Scientist: A tryptophan sits among the nonpolar side chains of this site on flavin-dependent thymidylate synthase, facing a minibinder with two helices.

The target is: MEVKLLRVTEEGIDLVAEAAKVSGVFSTQSAKEIVELIVDNDYSSVLEHIDLTFDISRISVALSRELLEHRIASHTARSTRYMEEKGFDYYVPRELERKGKEEEARIYREAMKNAKEAYTKLRELGIAKEQARYVLPLALHTHYVVTMNVRSLLNFFMLRLCVRAAPEIRELTMRMYKICLDEYPAIFSNIWCRGFTLGVCPENEVRPNECPFKKILPKKQEVKGKFEERAKRIIEKELKTF

The starting binder is: SYSLYDIVMMRLALEAMLKKLRERLEDAIERGNEEEAERIRRKISYVRRMIKYLEEEEEEFER

Backbone model:
Amino acid sequence: MEVKLLRVTEEGIDLVAEAAKVSGVFSTQSAKEIVELIVDNDYSSVLEHIDLTFDISRISVALSRELLEHRIASHTARSTRYMEEKGFDYYVPRELERKGKEEEARIYREAMKNAKEAYTKLRELGIAKEQARYVLPLALHTHYVVTMNVRSLLNFFMLRLCVRAAPEIRELTMRMYKICLDEYPAIFSNIWCRGFTLGVCPENEVRPNECPFKKILPKKQEVKGKFEERAKRIIEKELKTF
Amino acid sequence: SYSLYDIVMMRLALEAMLKKLRERLEDAIERGNEEEAERIRRKISYVRRMIKYLEEEEEEFER
């Protein structure tokens, strides 16, 4: 898979700082300091003024469907009608590339070969592209262009950098994250999954072993319980002063 | 379970974050913003622990 930055809003930090000053909350701070305060206080609406456009290639049709679920974005996907001109390439799951998975990988590649042969035969027999394409696998590679604003990217990263995200979209998300981190380090070096970004994991279930936060981050129910205990003590103390 | 490739990719992305956090820490110190510097130091501490955890997972995966 390849990910490239095609376009980014020029002078985005200065633009966001100017927009933030319209609210009247910020006064003499530098643009950098204003953006730091925006991120630290989750005043993220002004970050919608920055757009990034990505060129994404060698991702599966399955991934492209999952990416479309991110509605606060502009999406352009390659038509399956270009498959004959661009060749038959496909995604291989990383699990099949593990040591000891050679038989499983062979089964997978044979299925891809058979799908290509079936499509080619149907086309030779005069079946139109839009009918023959139904034998094409979900693993078929596609080319994709997406534009997201920074606020949308923050939500996208917090959702897709979780270890529970599917491997292919998580890999895409990490490549996009590195690009965004290079463009706006003051924004993107503060975020990862929701747990890291917010200081509390939204999941109440046992975290997977692959989760680097498994032993560090509190669960939401644990934090909520501590809040309720603290609030009770404060209220009781205030009632005694009346 | 995830592949070794997934774990390595996650670690490399976190190492990139750590590099940017260190650059931001130096800048915050130069500006004399002690509150921002302390926030960044805490993030660096968490990111370093995350990287260490993933390095240990990589070593177990390669056994």

Colleague: That tryptophan is W192. The binder has 63 residues, so any higher number belongs to the target. Every structure and binding effect here is a computed prediction, not a laboratory measurement.

Scientist: Gain, loss or no change from Y2H, S3Y, L14V and R24E together, written from here on as Y2->H, S3->Y, L14->V and R24->E?

Colleague: A large predicted loss, with no reliable pose. In the opening loop, Y2 hydrogen-bonds to V163 and R170, and S3 touches R98. In the first helix, L14 meets W192 and R24 hydrogen-bonds to S189 and N190. Any of these replacements could be responsible.

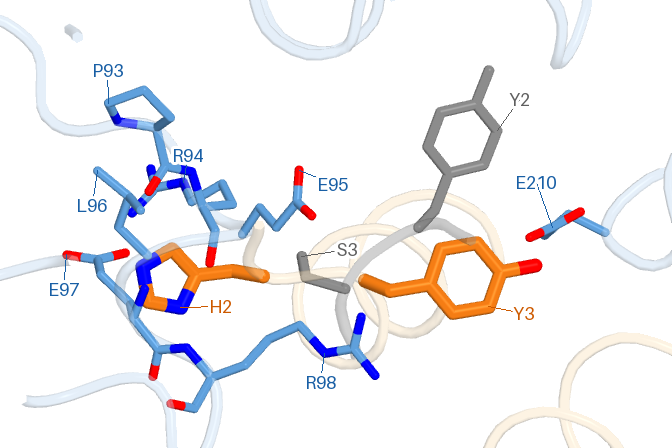
Y2->H and S3->Y overlaid on the parent pose near R98 and E210, with old side chains gray, new ones orange and target residues blue. Dashes in these pictures mark polar contacts in a single prediction; a bond that most other predictions lack is treated as absent in the text.

Scientist: Is M17->I, R39->N, M50->V and F61->D an upgrade over the parent sequence?

Colleague: No, it's a large predicted downgrade. I17 keeps W192 but trades S189 and F196 for Y177 and L181. On the second helix, V50 also loses F196, N39 drops the salt bridge to the target's D40, and D61 makes no lasting contact. L54 leaves P212 too, so the damage looks distributed.

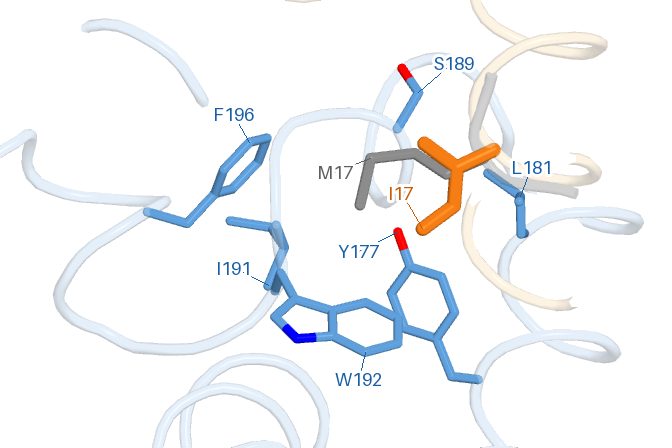
M17->I beside Y177, L181, W192 and F196.

Scientist: Should I expect Y2->E, K20->R, E36->Y and F61->L to boost binding?

Colleague: No, expect no change. E2 gives up the tyrosine's hydrogen bonds and lies against R94, E95 and R98. R20 preserves the salt bridge to D182, while the binder's Y36 removes repulsion from the target's E36 and D40. L61 stays clear. Gains and losses may cancel.

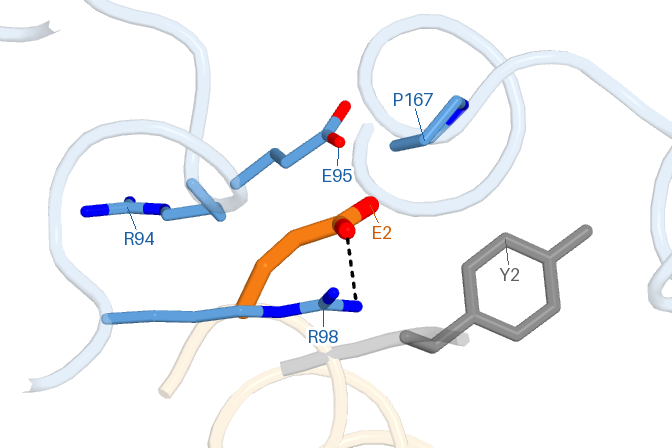
Y2->E near R94, E95 and R98, with the old binder overlaid on the new pose.

Scientist: Gain, loss or no change from Y2->L, Y5->F, A16->L and M17->A?

Colleague: A large predicted loss, and the placement becomes uncertain. Phenylalanine lacks the hydroxyl of Y5, which hydrogen-bonds to R94, E171 and R175, and alanine offers little of M17's reach toward W192. Both are plausible costs, though neither is isolated.

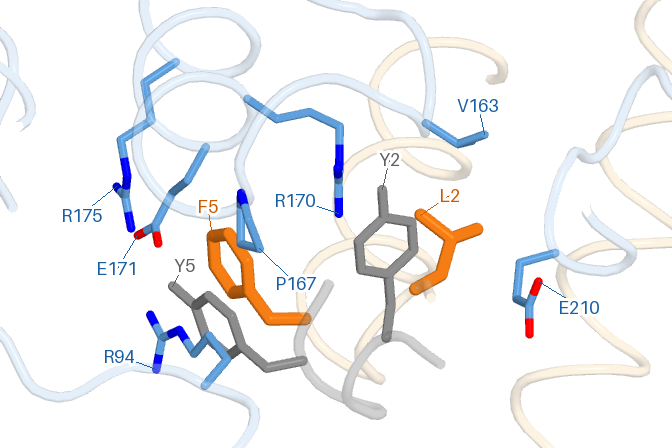
Y2->L and Y5->F among V163, R170, E171 and R175.

Scientist: Is L54->Q alone an upgrade?

Colleague: No, it's a severe predicted downgrade, leaving no dependable pose. L54, on the second helix, rests against P212. Proline's ring offers a nonpolar surface, which presumably suits leucine much better than a polar amide.

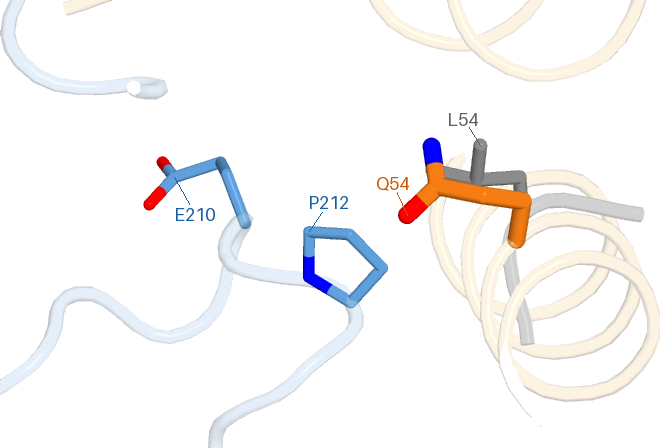
L54->Q next to E210 and P212.

Scientist: Should I expect a boost from L21->F, R24->N, D27->E and L54->R?

Colleague: No, expect a steep decline, with the pose unresolved. Another polar residue replaces the leucine against P212, which might suffice. But the variant also enlarges L21 beside S189, shortens R24 and lengthens D27, the salt-bridge partner of the target's K32.

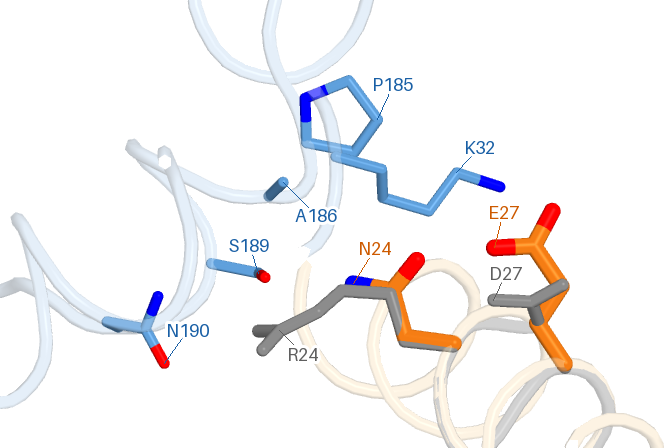
R24->N and D27->E overlaid on the parent pose near K32, S189 and N190.

Scientist: Gain, loss or no change from Y2->N, K20->Y, R24->K and V47->L?

Colleague: A large predicted loss, without a trustworthy pose. Tyrosine cannot keep K20's salt bridge to D182, and lysine offers fewer hydrogen-bond donors than R24. Their effects can't be separated from the changes facing V163 and F196.

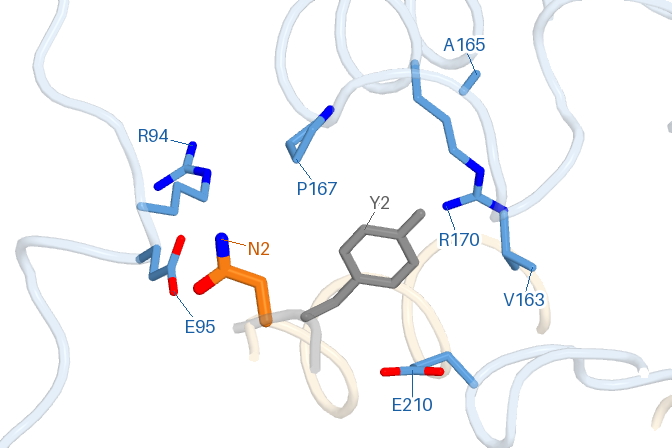
Y2->N near V163, R170 and E210.

Scientist: Is Y46->H an upgrade?

Colleague: No, it's a predicted sideways move. On the second helix, Y46 only grazes F196, and histidine grazes F196 and I216. Such light contact probably leaves little to lose.

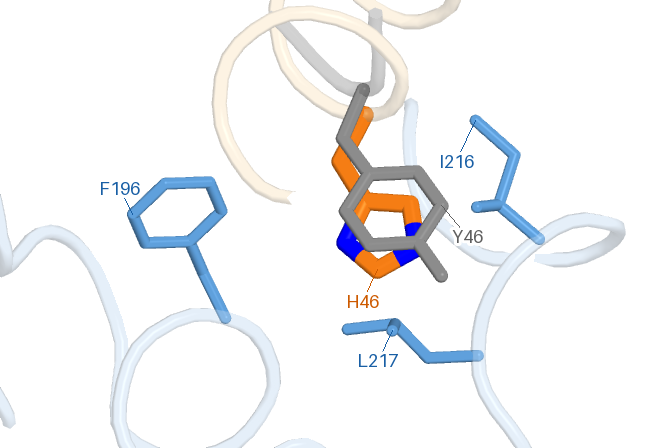
Y46->H beside F196, I216 and L217.

Scientist: Should I expect R24->S, R39->F, R49->M and M50->K to help?

Colleague: No, expect a sharp decline and no well-defined pose. Lysine brings a charge where M50 meets the nonpolar F196, P212 and F213, which may be costly. The variant also removes arginines contacting the target's N190, D40 and I216.

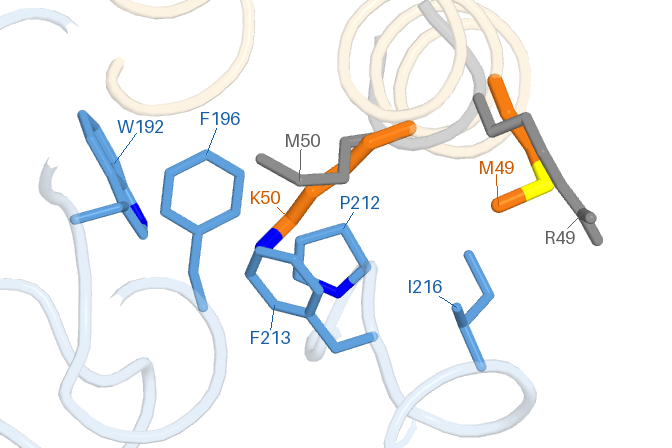
M50->K and R49->M overlaid on the parent pose near F196, F213 and I216.

Scientist: Gain, loss or no change from S3->I, L14->G, Y46->A and M50->K?

Colleague: A large predicted loss, again with no settled pose. The same lysine is present, while glycine removes the side chain that meets W192 and may loosen the first helix. Either could contribute.

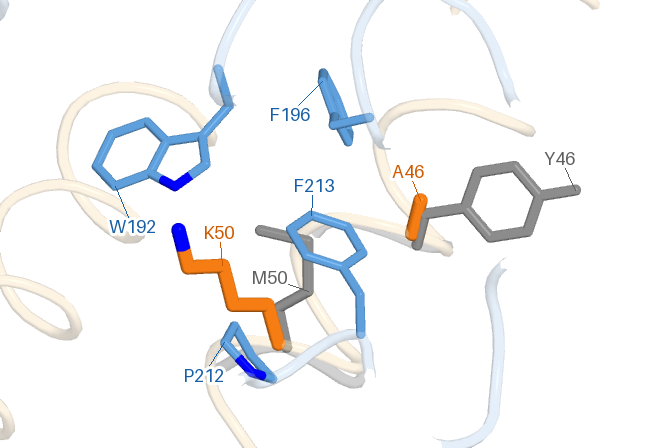
M50->K and Y46->A overlaid on the parent pose near W192, F196 and F213.

Scientist: Is M50->G an upgrade?

Colleague: Yes, it's a predicted upgrade, and it becomes the parent sequence. G50 only brushes P212 and F213, but the binder's L14 now reaches both, and I7 meets E210. Removing the side chain may let the first helix settle closer, room that valine and lysine wouldn't provide as fully.

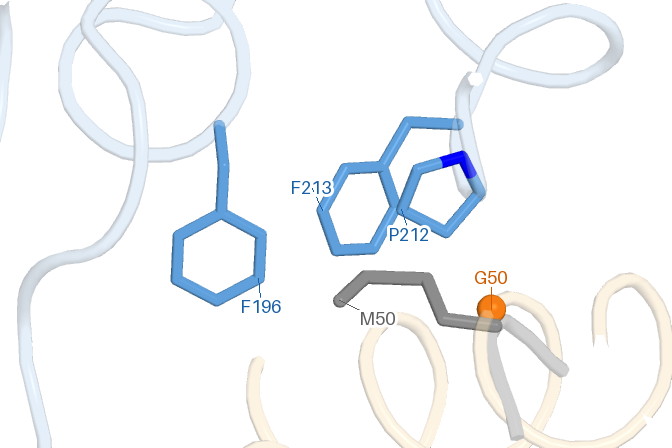
M50->G facing F196, P212 and F213.

Scientist: Should I expect Y53->E to boost binding?

Colleague: No, expect no change. On the second helix, Y53 hydrogen-bonds to the N209 backbone and lies along C211 and P212. Glutamate keeps P212 and forms salt bridges with K214 and K215, while the binder's E57 also pairs with K214. Charge pairing apparently offsets the lost contacts.

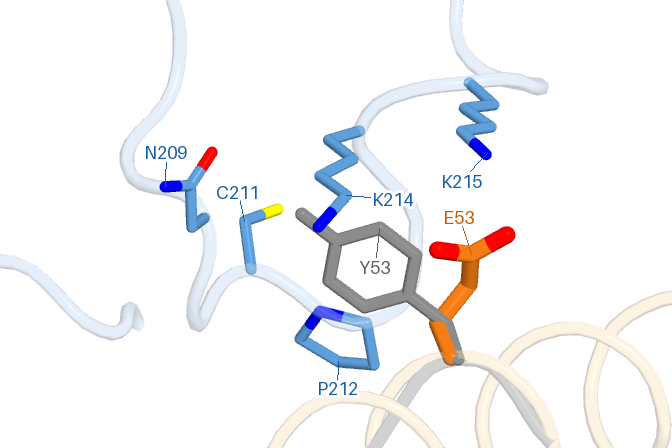
Y53->E near N209, P212, K214 and K215.

Scientist: Gain, loss or no change from Y2->L, I7->L, M17->L and Y46->S?

Colleague: No predicted change. L2 still meets V163, R170 and E210 without the tyrosine's hydrogen bonds, and L7 keeps E210. L17 exchanges W192 and F196 for L181, while S46 shifts from I216 to F196. In this combination, position 17 can do without touching the tryptophan.

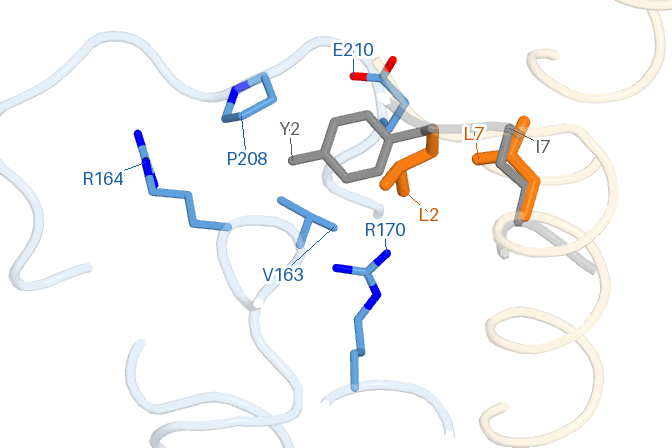
Y2->L and I7->L near V163, R170 and E210.

Scientist: Is Y5->K, M10->S, L21->A and R31->T an upgrade?

Colleague: No, it's a predicted downgrade. Along the first helix, K5 loses the tyrosine's hydrogen bonds and puts a positive charge beside R94. S10 gains a hydrogen bond to R170 but abandons V163, M174, W192 and P212. A21 hardly reaches S189, and T31 loses the salt bridge to the target's E36. Repulsion and thinner packing probably share the blame.

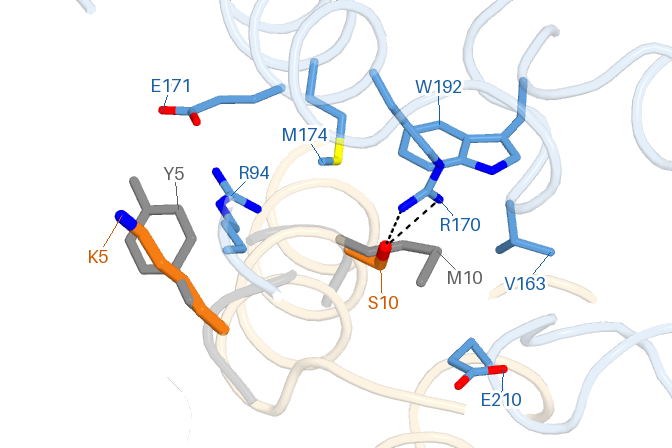
M10->S and Y5->K near R94, R170, M174 and W192.

Scientist: Should I expect a boost from M17->I, Y46->F, V47->L and E57->L?

Colleague: No, expect no change. F46 spreads across F196, F213, I216 and L217, L47 keeps F196, and I17 keeps W192, with L57 scarcely engaged. However, D6 loses its salt bridge to R170, and M9 and M10 leave M174, perhaps cancelling the extra packing.

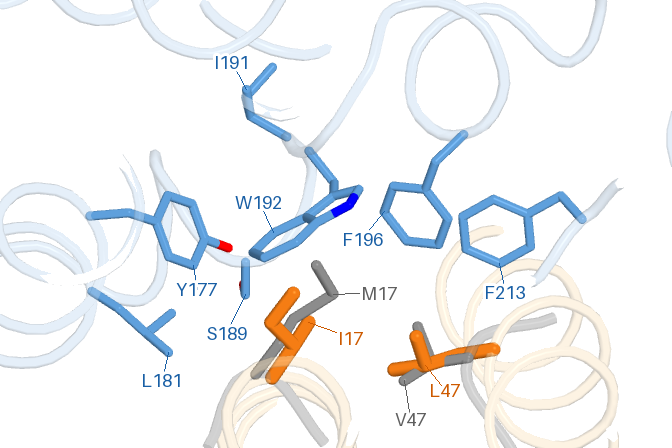
M17->I and V47->L around Y177, W192 and F196.

Scientist: Gain, loss or no change from Y2->L, L14->F, E57->M and E62->R?

Colleague: A predicted gain, making this the parent sequence. F14 presents a larger, aromatic surface to the same W192, P212 and F213. Late in the second helix, M57 packs against E210, where glutamate only skimmed N209, and R62 stays away from the target. L2 retains V163 and E210. The binder's K43 adds backbone hydrogen bonds to F196 and T197, although M10 loses V163 and M174. No single replacement can claim the credit.

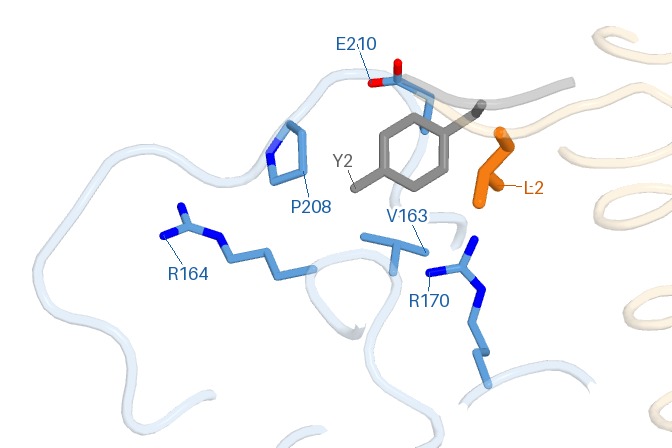
Y2->L beside V163, R170 and E210.

Scientist: Is F14->L, K43->L, Y46->V and Y53->N an upgrade?

Colleague: No, it's a predicted sideways move. L14 keeps W192 and F213 but loses P212. L43 replaces hydrogen bonds with packing against N190 and F196, V46 stays on the nonpolar patch, and N53 hydrogen-bonds to the P212 backbone. In this company, phenylalanine at 14 appears dispensable.

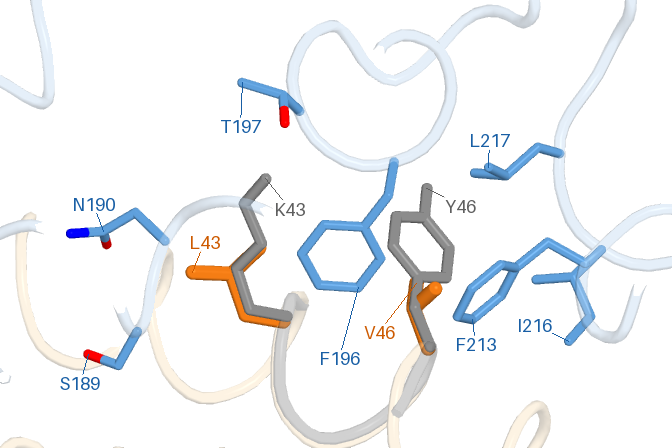
Y46->V and K43->L near N190, F196, F213 and I216.

Scientist: Which design comes out best overall?

Colleague: The one carrying M50->G, then Y2->L, L14->F, E57->M and E62->R. It has a confident modelled interface and is predicted to bind far better than the start.

Its sequence is: SLSLYDIVMMRLAFEAMLKKLRERLEDAIERGNEEEAERIRRKISYVRRGIKYLEEMEEEFRR

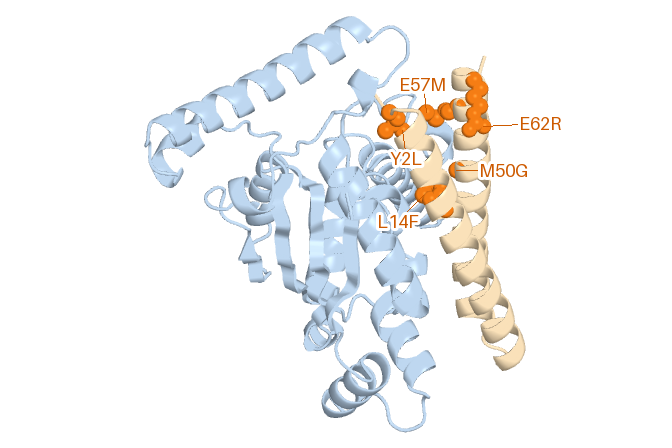
The final complex, with the target pale blue, the binder pale orange and side chains that differ from the start as orange spheres.

Scientist: So what does this target want from a binder?

Colleague: The predictions favor nonpolar side chains at binder positions 10, 14, 17 and 47, covering W192, F196, P212 and F213. The clearest evidence supports leucine at 54 against P212 and glycine over methionine at 50, where less bulk seems to let neighbors approach.

Around that core, they favor keeping Y5 to hydrogen-bond with E171 and R175, D6 to pair with R170, and R24 to reach S189 and N190, though none is tested alone. Positions 2, 46 and 53 accept varied chemistry. Avoid polar residues at 54 and, on weaker evidence from combined replacements, lysine at 50 or 5 and very small side chains at 10 or 14.